Side-chain changes in a nanobody against thiopurine S-methyltransferase

The starting design is a nanobody that lays its three CDR loops and part of its framework against thiopurine S-methyltransferase from Pseudomonas syringae pv. tomato. All structures and outcomes here are predictions from a structural model, plausible but not measured.

Target sequence: MHADFWQQRWRAGQIGFHQAQVNQDLQQYWPRLGLAPEARVLVPLCGKSQDMSWLIGQGCHVVGAELSETAVESYFSEHGVQPQITRQGDFSVYAAPGIEIWCGDFFALTSQDIGHCTAFYDRAALIALPADLRERYVQQLEALMPRECNGLLITLDYDQSRLEGPPFSVPPTWLQAFVSGNWNITKVGEHDALHSSPKALKAGVERLDEQVYVLARKLR

Starting design: DVQLVESGGGLVQAGGSLRLSCAASGFTIGDALMYWGRQAPGKGREWVSFISRGGGTKAYASSVKGRFTISRDNAKNTLYLQMNNLKPEDTALYYCAKLWLEGGRLYNSWGQGTQVTVSS

Predicted complex (target, then binder):
């Protein structure tokens, strides 16, 4: 939880600072994907995340998807990058060196829209979705990604009956039930997030784990 | 010390071509995301074309797509912009830029630019 605690504090204050906190699990575990330096990387439900700037700095081309125009505009305004905005169907596409963000409904994207993305980065996307949308999300991600691809997924695991989401609990049993059929799932990190969550402590949550997974699409 | 020196600008008639060069020093051009931008009189800066660090992604602003081609020569540490079928609205100061990350934020380093003037 040290990474999430620092990220929440630095995310709230990033606008006035020269330094920003990029997610530490991203920085630590992204190399495990073994990607080519110029890989195209899908970042679903990306918001204005500084993690996208980190990915650009690693040499990736970022393809973001985000419904909120305010969040997309804030990302580009906050980083001082002037995007070019075009329409593609129901999407407004914001493009700048190293990045394009498709502003619209993630569930309406096609693989032709985003091109050949050999990786994805999921932080605050799957766990942001209510139960009835999570299975659709996994199916949509599978439709968007090529046969050979990898991803980094960060989840929370806690007793959902004790605390309302979002963010929701997505335990390993859920991943086994709905993801493992088409993806090899390797846990690469886990850390205790309970004592950095006053809301969870007050709700009587006894365990809150942040879990980090590398996903590799099964060869068939 | 990072330096970017643009050249190859000039006066050209509409429909003509120019090839811009950007000589880089103080860093290896193949290790960076590089782009061309331009600034027309009384207008803000806009990006025109970029090339990824590995060279596998090349992108163009819609106003120049199909007419401009970005390339680089790593051995000469030089970035290029081939500009074909030039139009009066392409008149601008053209500059190359390096995009780099520090402290989780993206920064730009720009050259002084080379003037392109397209007569009608």
């Amino acid at each position: 939880m040290h990474a999430d605690f620092w990220q929440q504090r630095w995310r709230a204050g990033q606008i006035g600072f020269h330094q920003a906190q990029v997610n530490q699990d991203l920085q630590q575990y992204w190399p495990r994907l073994g990607l080519a330096p110029e890989a195209r990387v899908l970042v679903p439900l990306c918001g204005k995340s500084q993690d996208m700037s980190w990915l650009i700095g690693q040499g990736c081309h970022v393809v973001g998807a985000e419904l909120s125009e305010t969040a997309v505009e804030s990302y580009f305004s906050e980083h001082g990058v002037q995007p070019q905005i075009t329409r593609q169907g129901d999407f407004s596409v914001y493009a700048a060196p190293g990045i394009e963000i498709w502003c619209g409904d993630f569930f309406a994207l096609t693989s032709q829209d985003i091109g050949h993305c050999t990786a994805f980065y999921d932080r605050a996307a799957l766990i942001a979705l209510p139960a009835d949308l999570r299975e659709r999300y996994v199916q949509q991600l599978e439709a968007l990604m090529p046969r050979e691809c990898n991803g980094l997924l960060i989840t929370l695991d806690y007793d959902q009956s004790r605390l309302e989401g979002p963010p929701f609990s997505v335990p390993p049993t859920w991943l086994q039930a709905f993801v493992s059929g088409n993806w090899n799932i390797t846990k690469v990190g886990e850390h205790d997030a309970l004592h950095s969550s006053p809301k969870a402590l007050k709700a009587g949550v006894e365990r809150l784990d942040e879990q980090v997974y590398v996903l590799a699409r099964k060869l068939r | 010390d990072v330096q970017l020196v643009e050249s190859g600008g000039g006066l050209v008639q509409a429909g003509g071509s120019l090839r811009l060069s950007c000589a880089a020093s103080g860093f290896t051009i193949g290790d960076a995301l590089m782009y061309w931008g331009r600034q027309a009189p009384g207008k803000g800066r806009e990006w025109v074309s970029f090339i990824s660090r590995g060279g596998g992604t090349k992108a163009y602003a819609s106003s120049v797509k199909g007419r401009f081609t970005i390339s680089r020569d790593n051995a000469k540490n030089t970035l290029y912009l081939q500009m074909n079928n030039l139009k009066p609205e392409d008149t601008a100061l053209y500059y190359c830029a390096k995009l780099w990350l520090e402290g989780g934020r993206l920064y730009n380093s720009w050259g002084q630019g080379t003037q392109v003037t397209v007569s009608s």

Numbering is sequential along each chain, and residues are the binder's unless marked as the target's. L33, Y35, W47, F50 and L99 gather around target P97. In CDR2, S52, G55 and G56 hydrogen-bond to target E38, while in CDR3, L101 and L106 rest on the target helix bearing S53, W54, I56 and G57.

1. Problem: L33 in CDR1 lies against target P97, and G103 in CDR3 has no steady partner. How does the L33M, G103Y mutant fare against the starting design? Solution: It is predicted to fare far worse. M33 shifts to target I56, Y103 finds no partner, and W47 and F50 lose contacts. Disturbed packing around target P97 may be responsible, though neither change is tested alone.

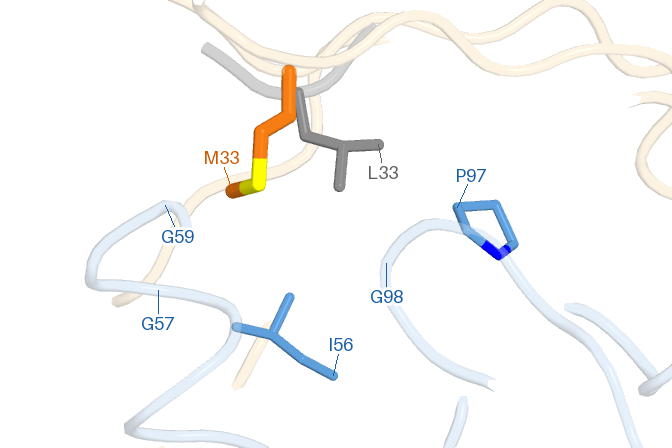
L33M is shown near target I56 and P97, with the old side chain gray, the new one orange and target residues blue. In every panel, a dashed line is a polar contact in that particular model; the discussion ignores those that don't recur across predictions.

2. Problem: In CDR2, R53 bonds to the backbone of target G57 and touches target G59, while G54 grazes target E38. Good or bad for binding: R53K with G54N? Solution: Neither, in the model. Both new residues hydrogen-bond to target E38, but the arginine's contacts vanish, suggesting an even trade.

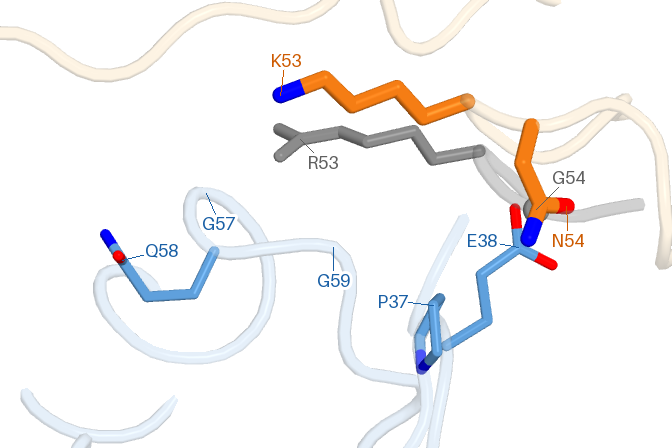
R53K and G54N are shown with target E38, G57 and G59.

3. Problem: T57 in CDR2 only brushes target E38 and H61. Which direction does binding move with T57R? Solution: Predicted binding stays about flat. R57 bonds to the backbone of target E38 and leans on target H61, but repulsion from the nearby target R40 may cancel the benefit.

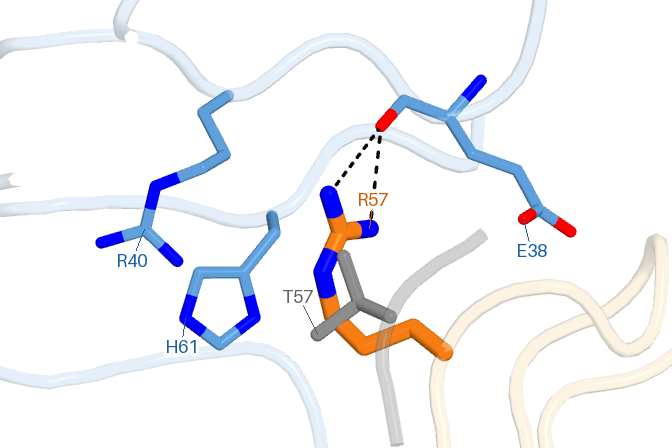
T57R is shown with target E38, R40 and H61.

4. Problem: G54 grazes target E38, and the backbone of G56 bonds to it. What's the likely effect of G54R with G56L? Solution: Likely a slight gain in predicted binding, and this mutant becomes the running best. R54 covers target P37 and E38, L56 also meets that glutamate, and both bond to it through their backbones. Replacing the glycines may add contact surface and steady the loop.

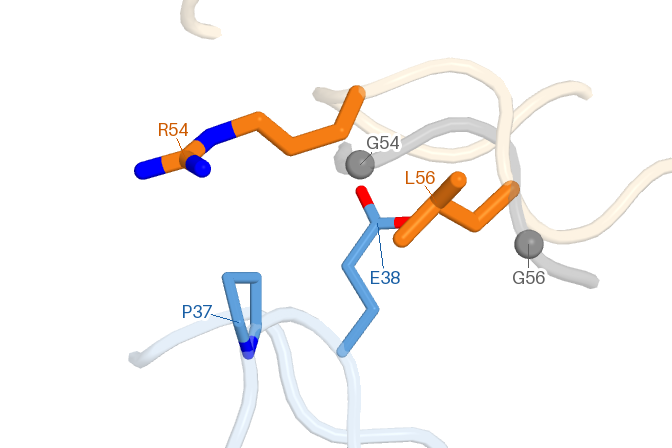
G54R and G56L are shown with target P37 and E38.

5. Problem: L33 touches target P97, and R53 engages target E38, G57 and G59. How does the L33R, R53T mutant compare with the running best? Solution: It is predicted to fare far worse. The model cannot place it reliably, so its contacts are unknown. A charge in the nonpolar cluster could be costly, as could shortening residue 53.

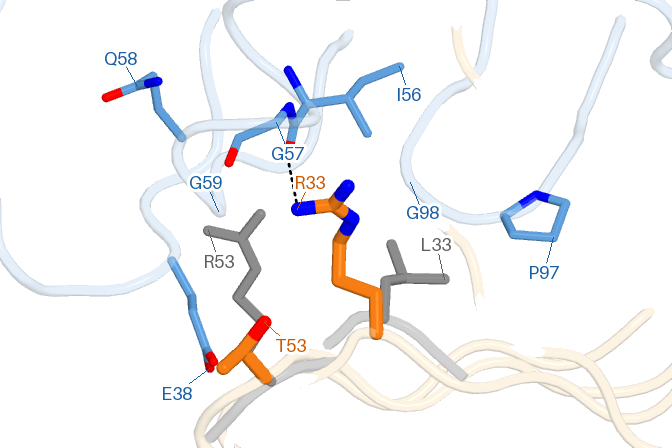
L33R and R53T are shown with target E38, G57, G59 and P97.

6. Problem: T57 brushes target E38, and L101 rests on target S53, W54 and G57. Good or bad for binding: T57R with L101F? Solution: Neither, by prediction. R57 reaches target E38, R40 and H61, and F101 spans target V22, S53 and W54. Contacts lost by F50 and R53 may offset these additions.

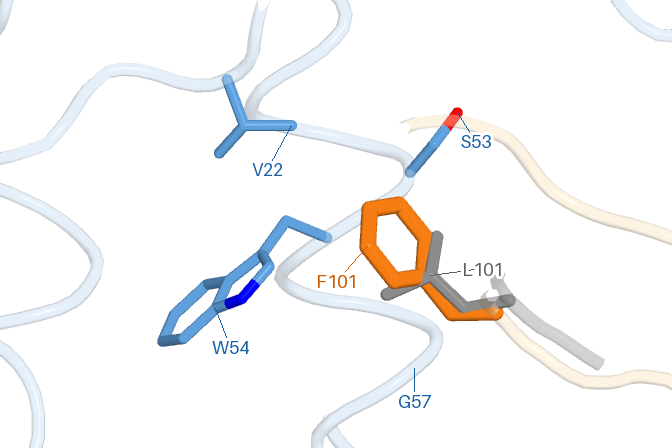
L101F is shown with target V22, S53, W54 and G57.

7. Problem: F50 sits on target A96, P97 and G98, R54 and L56 hold target E38, and N108 in CDR3 skims target H79, G80 and V81. Which way does binding move with F50Y, R54D, L56P and N108G? Solution: Steeply downward in the model, with no dependable bound arrangement. Aspartate may repel target E38, and proline lacks the backbone NH to bond with it, but the blame cannot be divided among these changes.

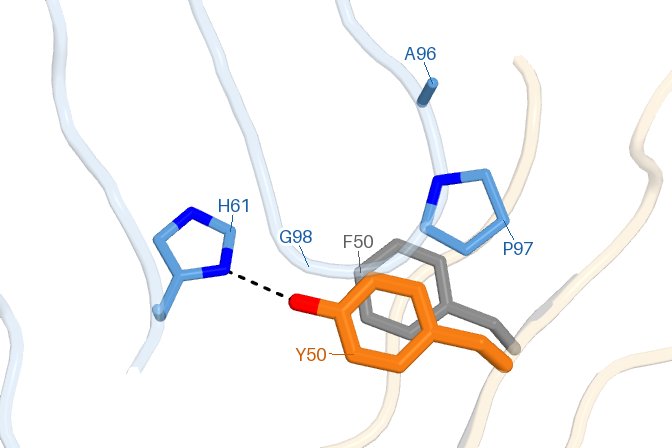
F50Y is shown with target H61, A96, P97 and G98.

8. Problem: T57 brushes target E38, L101 rests on the target helix, E102 has no steady partner, and R105 bonds to the backbone of target E78. What's the likely effect of T57R, L101F, E102G and R105K? Solution: A slight gain is expected, and all four changes join the running best. R57 and F101 sit as in mutant 6, G102 and K105 make no lasting contact, and S62 and L99 regain target Q84 and P97, respectively. The comparison with mutant 6 suggests that E102G, R105K or both help indirectly.

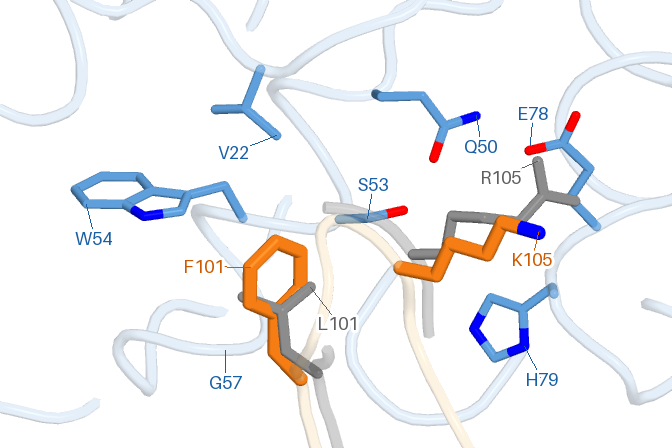
L101F and R105K are shown with target V22, S53, W54 and E78.

9. Problem: N108 skims target H79, G80 and V81. How does N108S fare against the running best? Solution: About equally, the model predicts. The smaller serine just reaches target V81, and R53 and L99 each shed a contact. This position seems to contribute little here.

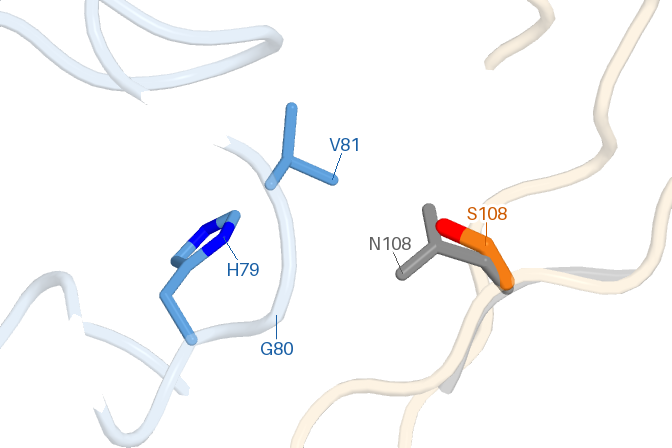
N108S is shown with target H79, G80 and V81.

10. Problem: W100 in CDR3 makes no lasting contact with the target. Good or bad for binding: W100F? Solution: Neither, as computed. F100 also stays clear of the target, which probably explains why the smaller ring is tolerated despite some shifted contacts elsewhere.

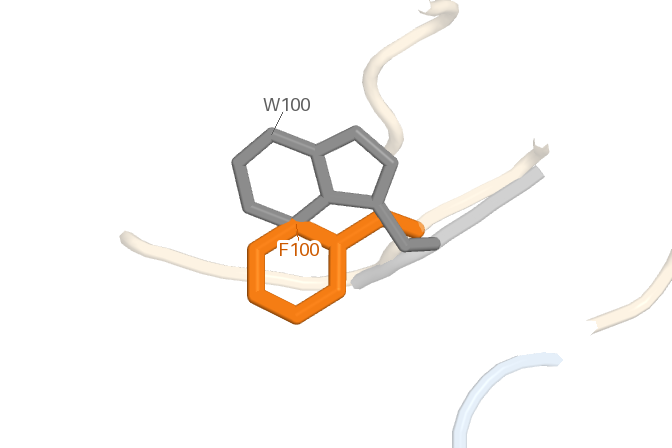
W100F is shown, with no target residue near enough to draw.

11. Problem: A32 in CDR1 neighbors L33 and has no steady target partner. Which direction does binding move with A32F? Solution: Predicted binding moves upward, and A32F joins the running best. F32 has no partner either, although F50 regains target H61. The ring may help shape the binder's own loops, but direct contacts do not explain the gain.

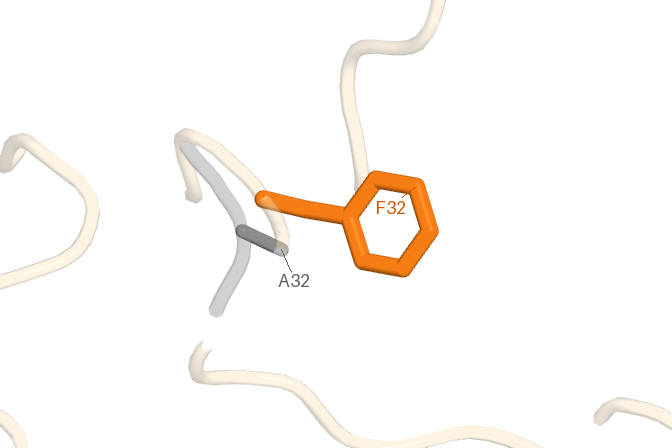
A32F is shown, with no target residue near enough to draw.

12. Problem: R54 covers target P37 and E38, bonding to the latter through its backbone. What's the likely effect of R54Y? Solution: Likely no real change in predicted binding. Tyrosine keeps the same contacts, which suggests that this position does not need a positive charge.

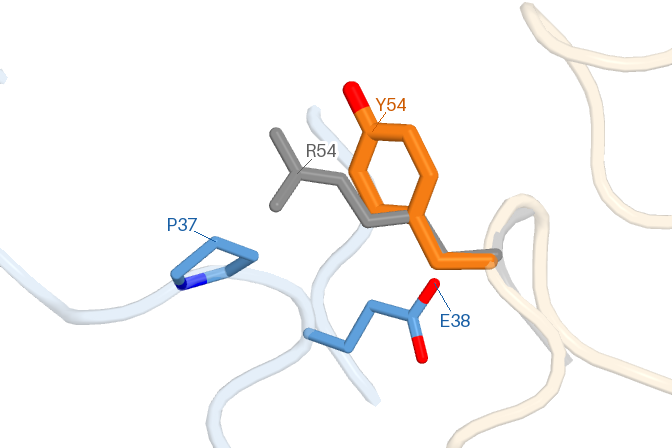
R54Y is shown with target P37 and E38.

13. Problem: L33 and F50 flank target P97, R54 covers target P37 and E38, and L106 touches target S53, I56 and H79. How does a mutant with L33S, F50Y, R54W and L106N fare? Solution: Far worse than the running best, by prediction. S33 and N106 lose hold of the target, Y50 touches only target P97 and G98, and W54 keeps the arginine's contacts. Trading two leucines for polar residues plausibly strips away nonpolar packing, though no change is isolated.

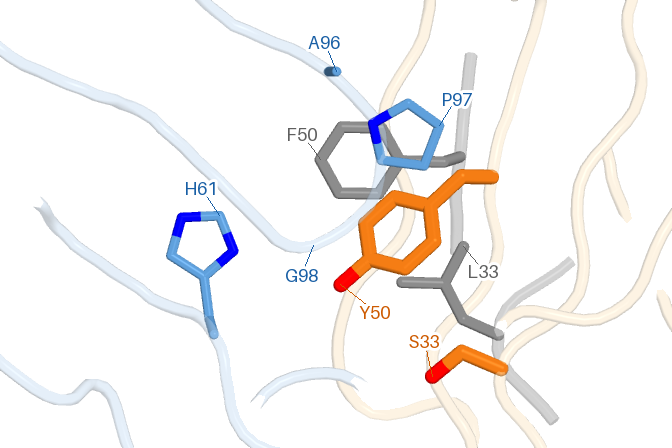
F50Y and L33S are shown with target H61, A96, P97 and G98.

14. Problem: R53, L56 and R57 all bond to target E38, with R53 also reaching target G57 and G59, while F101 spans target V22, S53 and W54. Good or bad for binding: R53K, L56G, R57T and F101L? Solution: Neither, in the model. K53 reproduces the arginine's contacts, G56 keeps the backbone bond, T57 touches target H61, and L101 meets target W54 and G57. The essential interactions apparently survive.

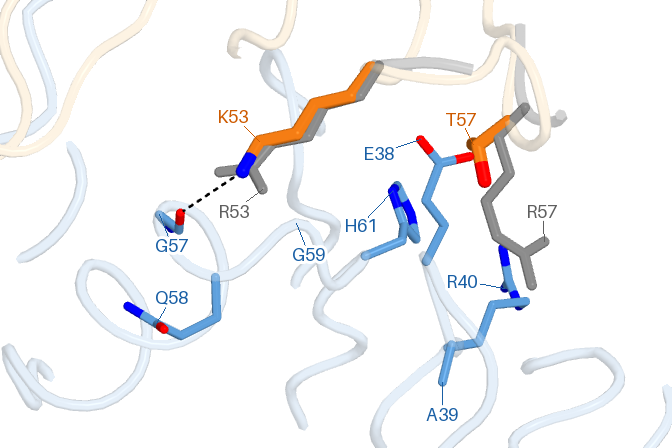
R53K and R57T are shown with target E38, R40, G57 and H61.

15. Problem: S52 nestles against target E38 and bonds to it, while G104 in CDR3 grazes target Q50. Which way does binding move with S52R and G104K? Solution: Downward, as modelled. R52 forms a salt bridge with target E38 and reaches target G59 and H61, and K104 still only grazes target Q50. F50 loses target H61 and A96, and R53 loses its backbone bond to target E38, so the bulky arginine may crowd its neighbors.

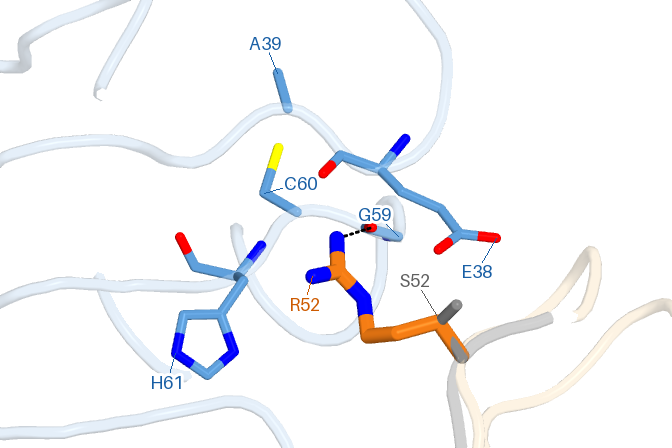
S52R is shown with target E38, G59 and H61.

16. Problem: L33 touches target P97, S52 bonds to target E38, F101 lies on the target helix, and N108 now bonds to the backbone of target H79. What's the likely effect of L33M, S52N, F101H and N108Y? Solution: A large loss in binding is expected. No trustworthy placement emerges to explain it, but disturbing several contact patches at once may be too much.

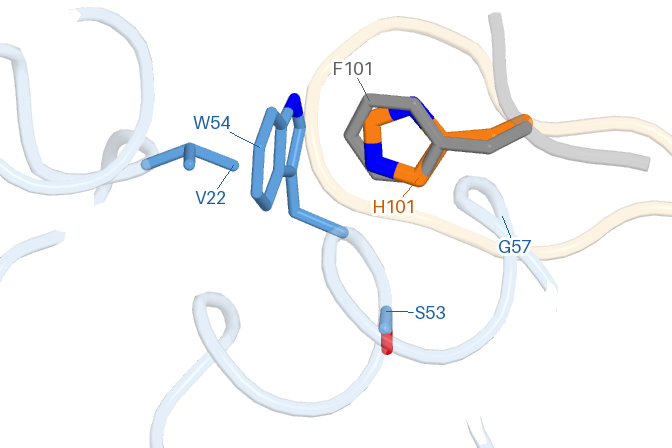
F101H is shown with target V22, S53, W54 and G57.

17. Problem: R54 covers target P37 and E38, and F101 spans target V22, S53 and W54. How does the R54M, F101K mutant fare against the running best? Solution: It is predicted to fare worse. M54 preserves the old contacts, whereas K101 merely brushes target G57. Lost nonpolar packing at 101 is the likelier cause, though it is not tested alone.

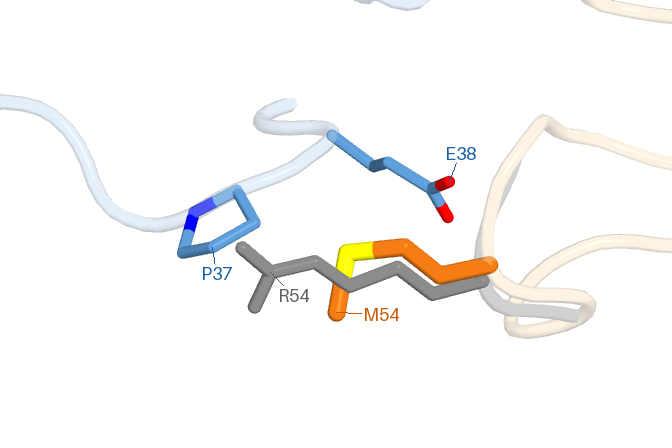
R54M is shown with target P37 and E38.

18. Problem: S52 and L56 each touch target E38 and hydrogen-bond to it. Good or bad for binding: S52Y with L56D? Solution: Bad, the model predicts. Y52 meets target E38 and bonds to target H61, while D56 loses its backbone bond and brings a negative charge close to that glutamate. R53 and R54 gain salt bridges to target E38, but R53 leaves target G57 and G59. Repulsion and crowding may outweigh the new bonds.

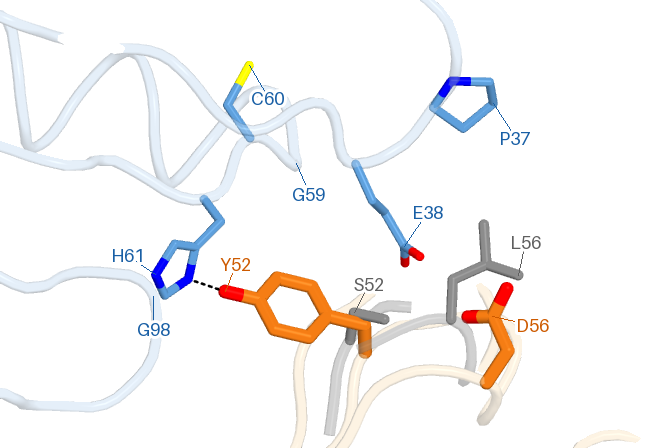
S52Y and L56D are shown with target E38, G59 and H61.

The overall best is mutant 11, which carries A32F, G54R, G56L, T57R, L101F, E102G and R105K. It is predicted to bind far better than the starting design, and its interface is modelled with confidence.

Final design: DVQLVESGGGLVQAGGSLRLSCAASGFTIGDFLMYWGRQAPGKGREWVSFISRRGLRKAYASSVKGRFTISRDNAKNTLYLQMNNLKPEDTALYYCAKLWFGGGKLYNSWGQGTQVTVSS

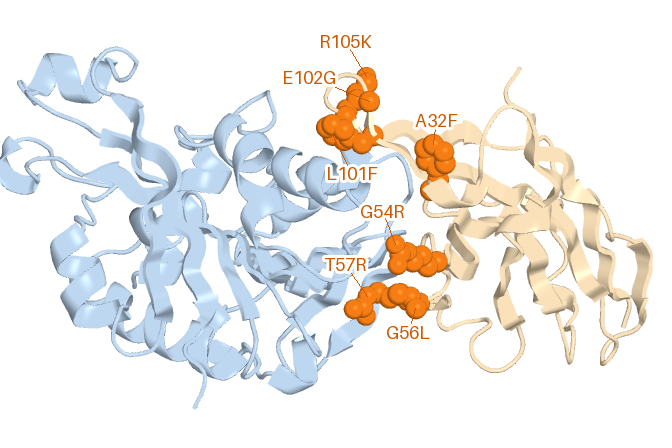
The whole final complex is shown with the target pale blue, the binder pale orange and side chains that differ from the start as orange spheres.

What does this target want from a binder? The predictions favor a nonpolar and aromatic cradle for target P97, built from L33, Y35, W47, F50 and L99. Every mutant that replaces L33 or F50 fares far worse, although each carries other changes too. Against the target helix they favor leucine or phenylalanine at 101 and leucine at 106. Away from direct contact, phenylalanine at 32 is the only change to bring a predicted gain by itself.

Around target E38, the predictions favor a CDR2 that offers backbone hydrogen bonds, with a small serine at 52 and arginine or lysine at 53. There is more freedom nearby: arginine or tyrosine serves at 54, leucine or glycine at 56, and arginine or threonine at 57. With the caution that the evidence comes from combined changes, they argue against larger residues at 52, acidic residues at 54 or 56, proline at 56, and polar or charged residues at 33, 101 or 106.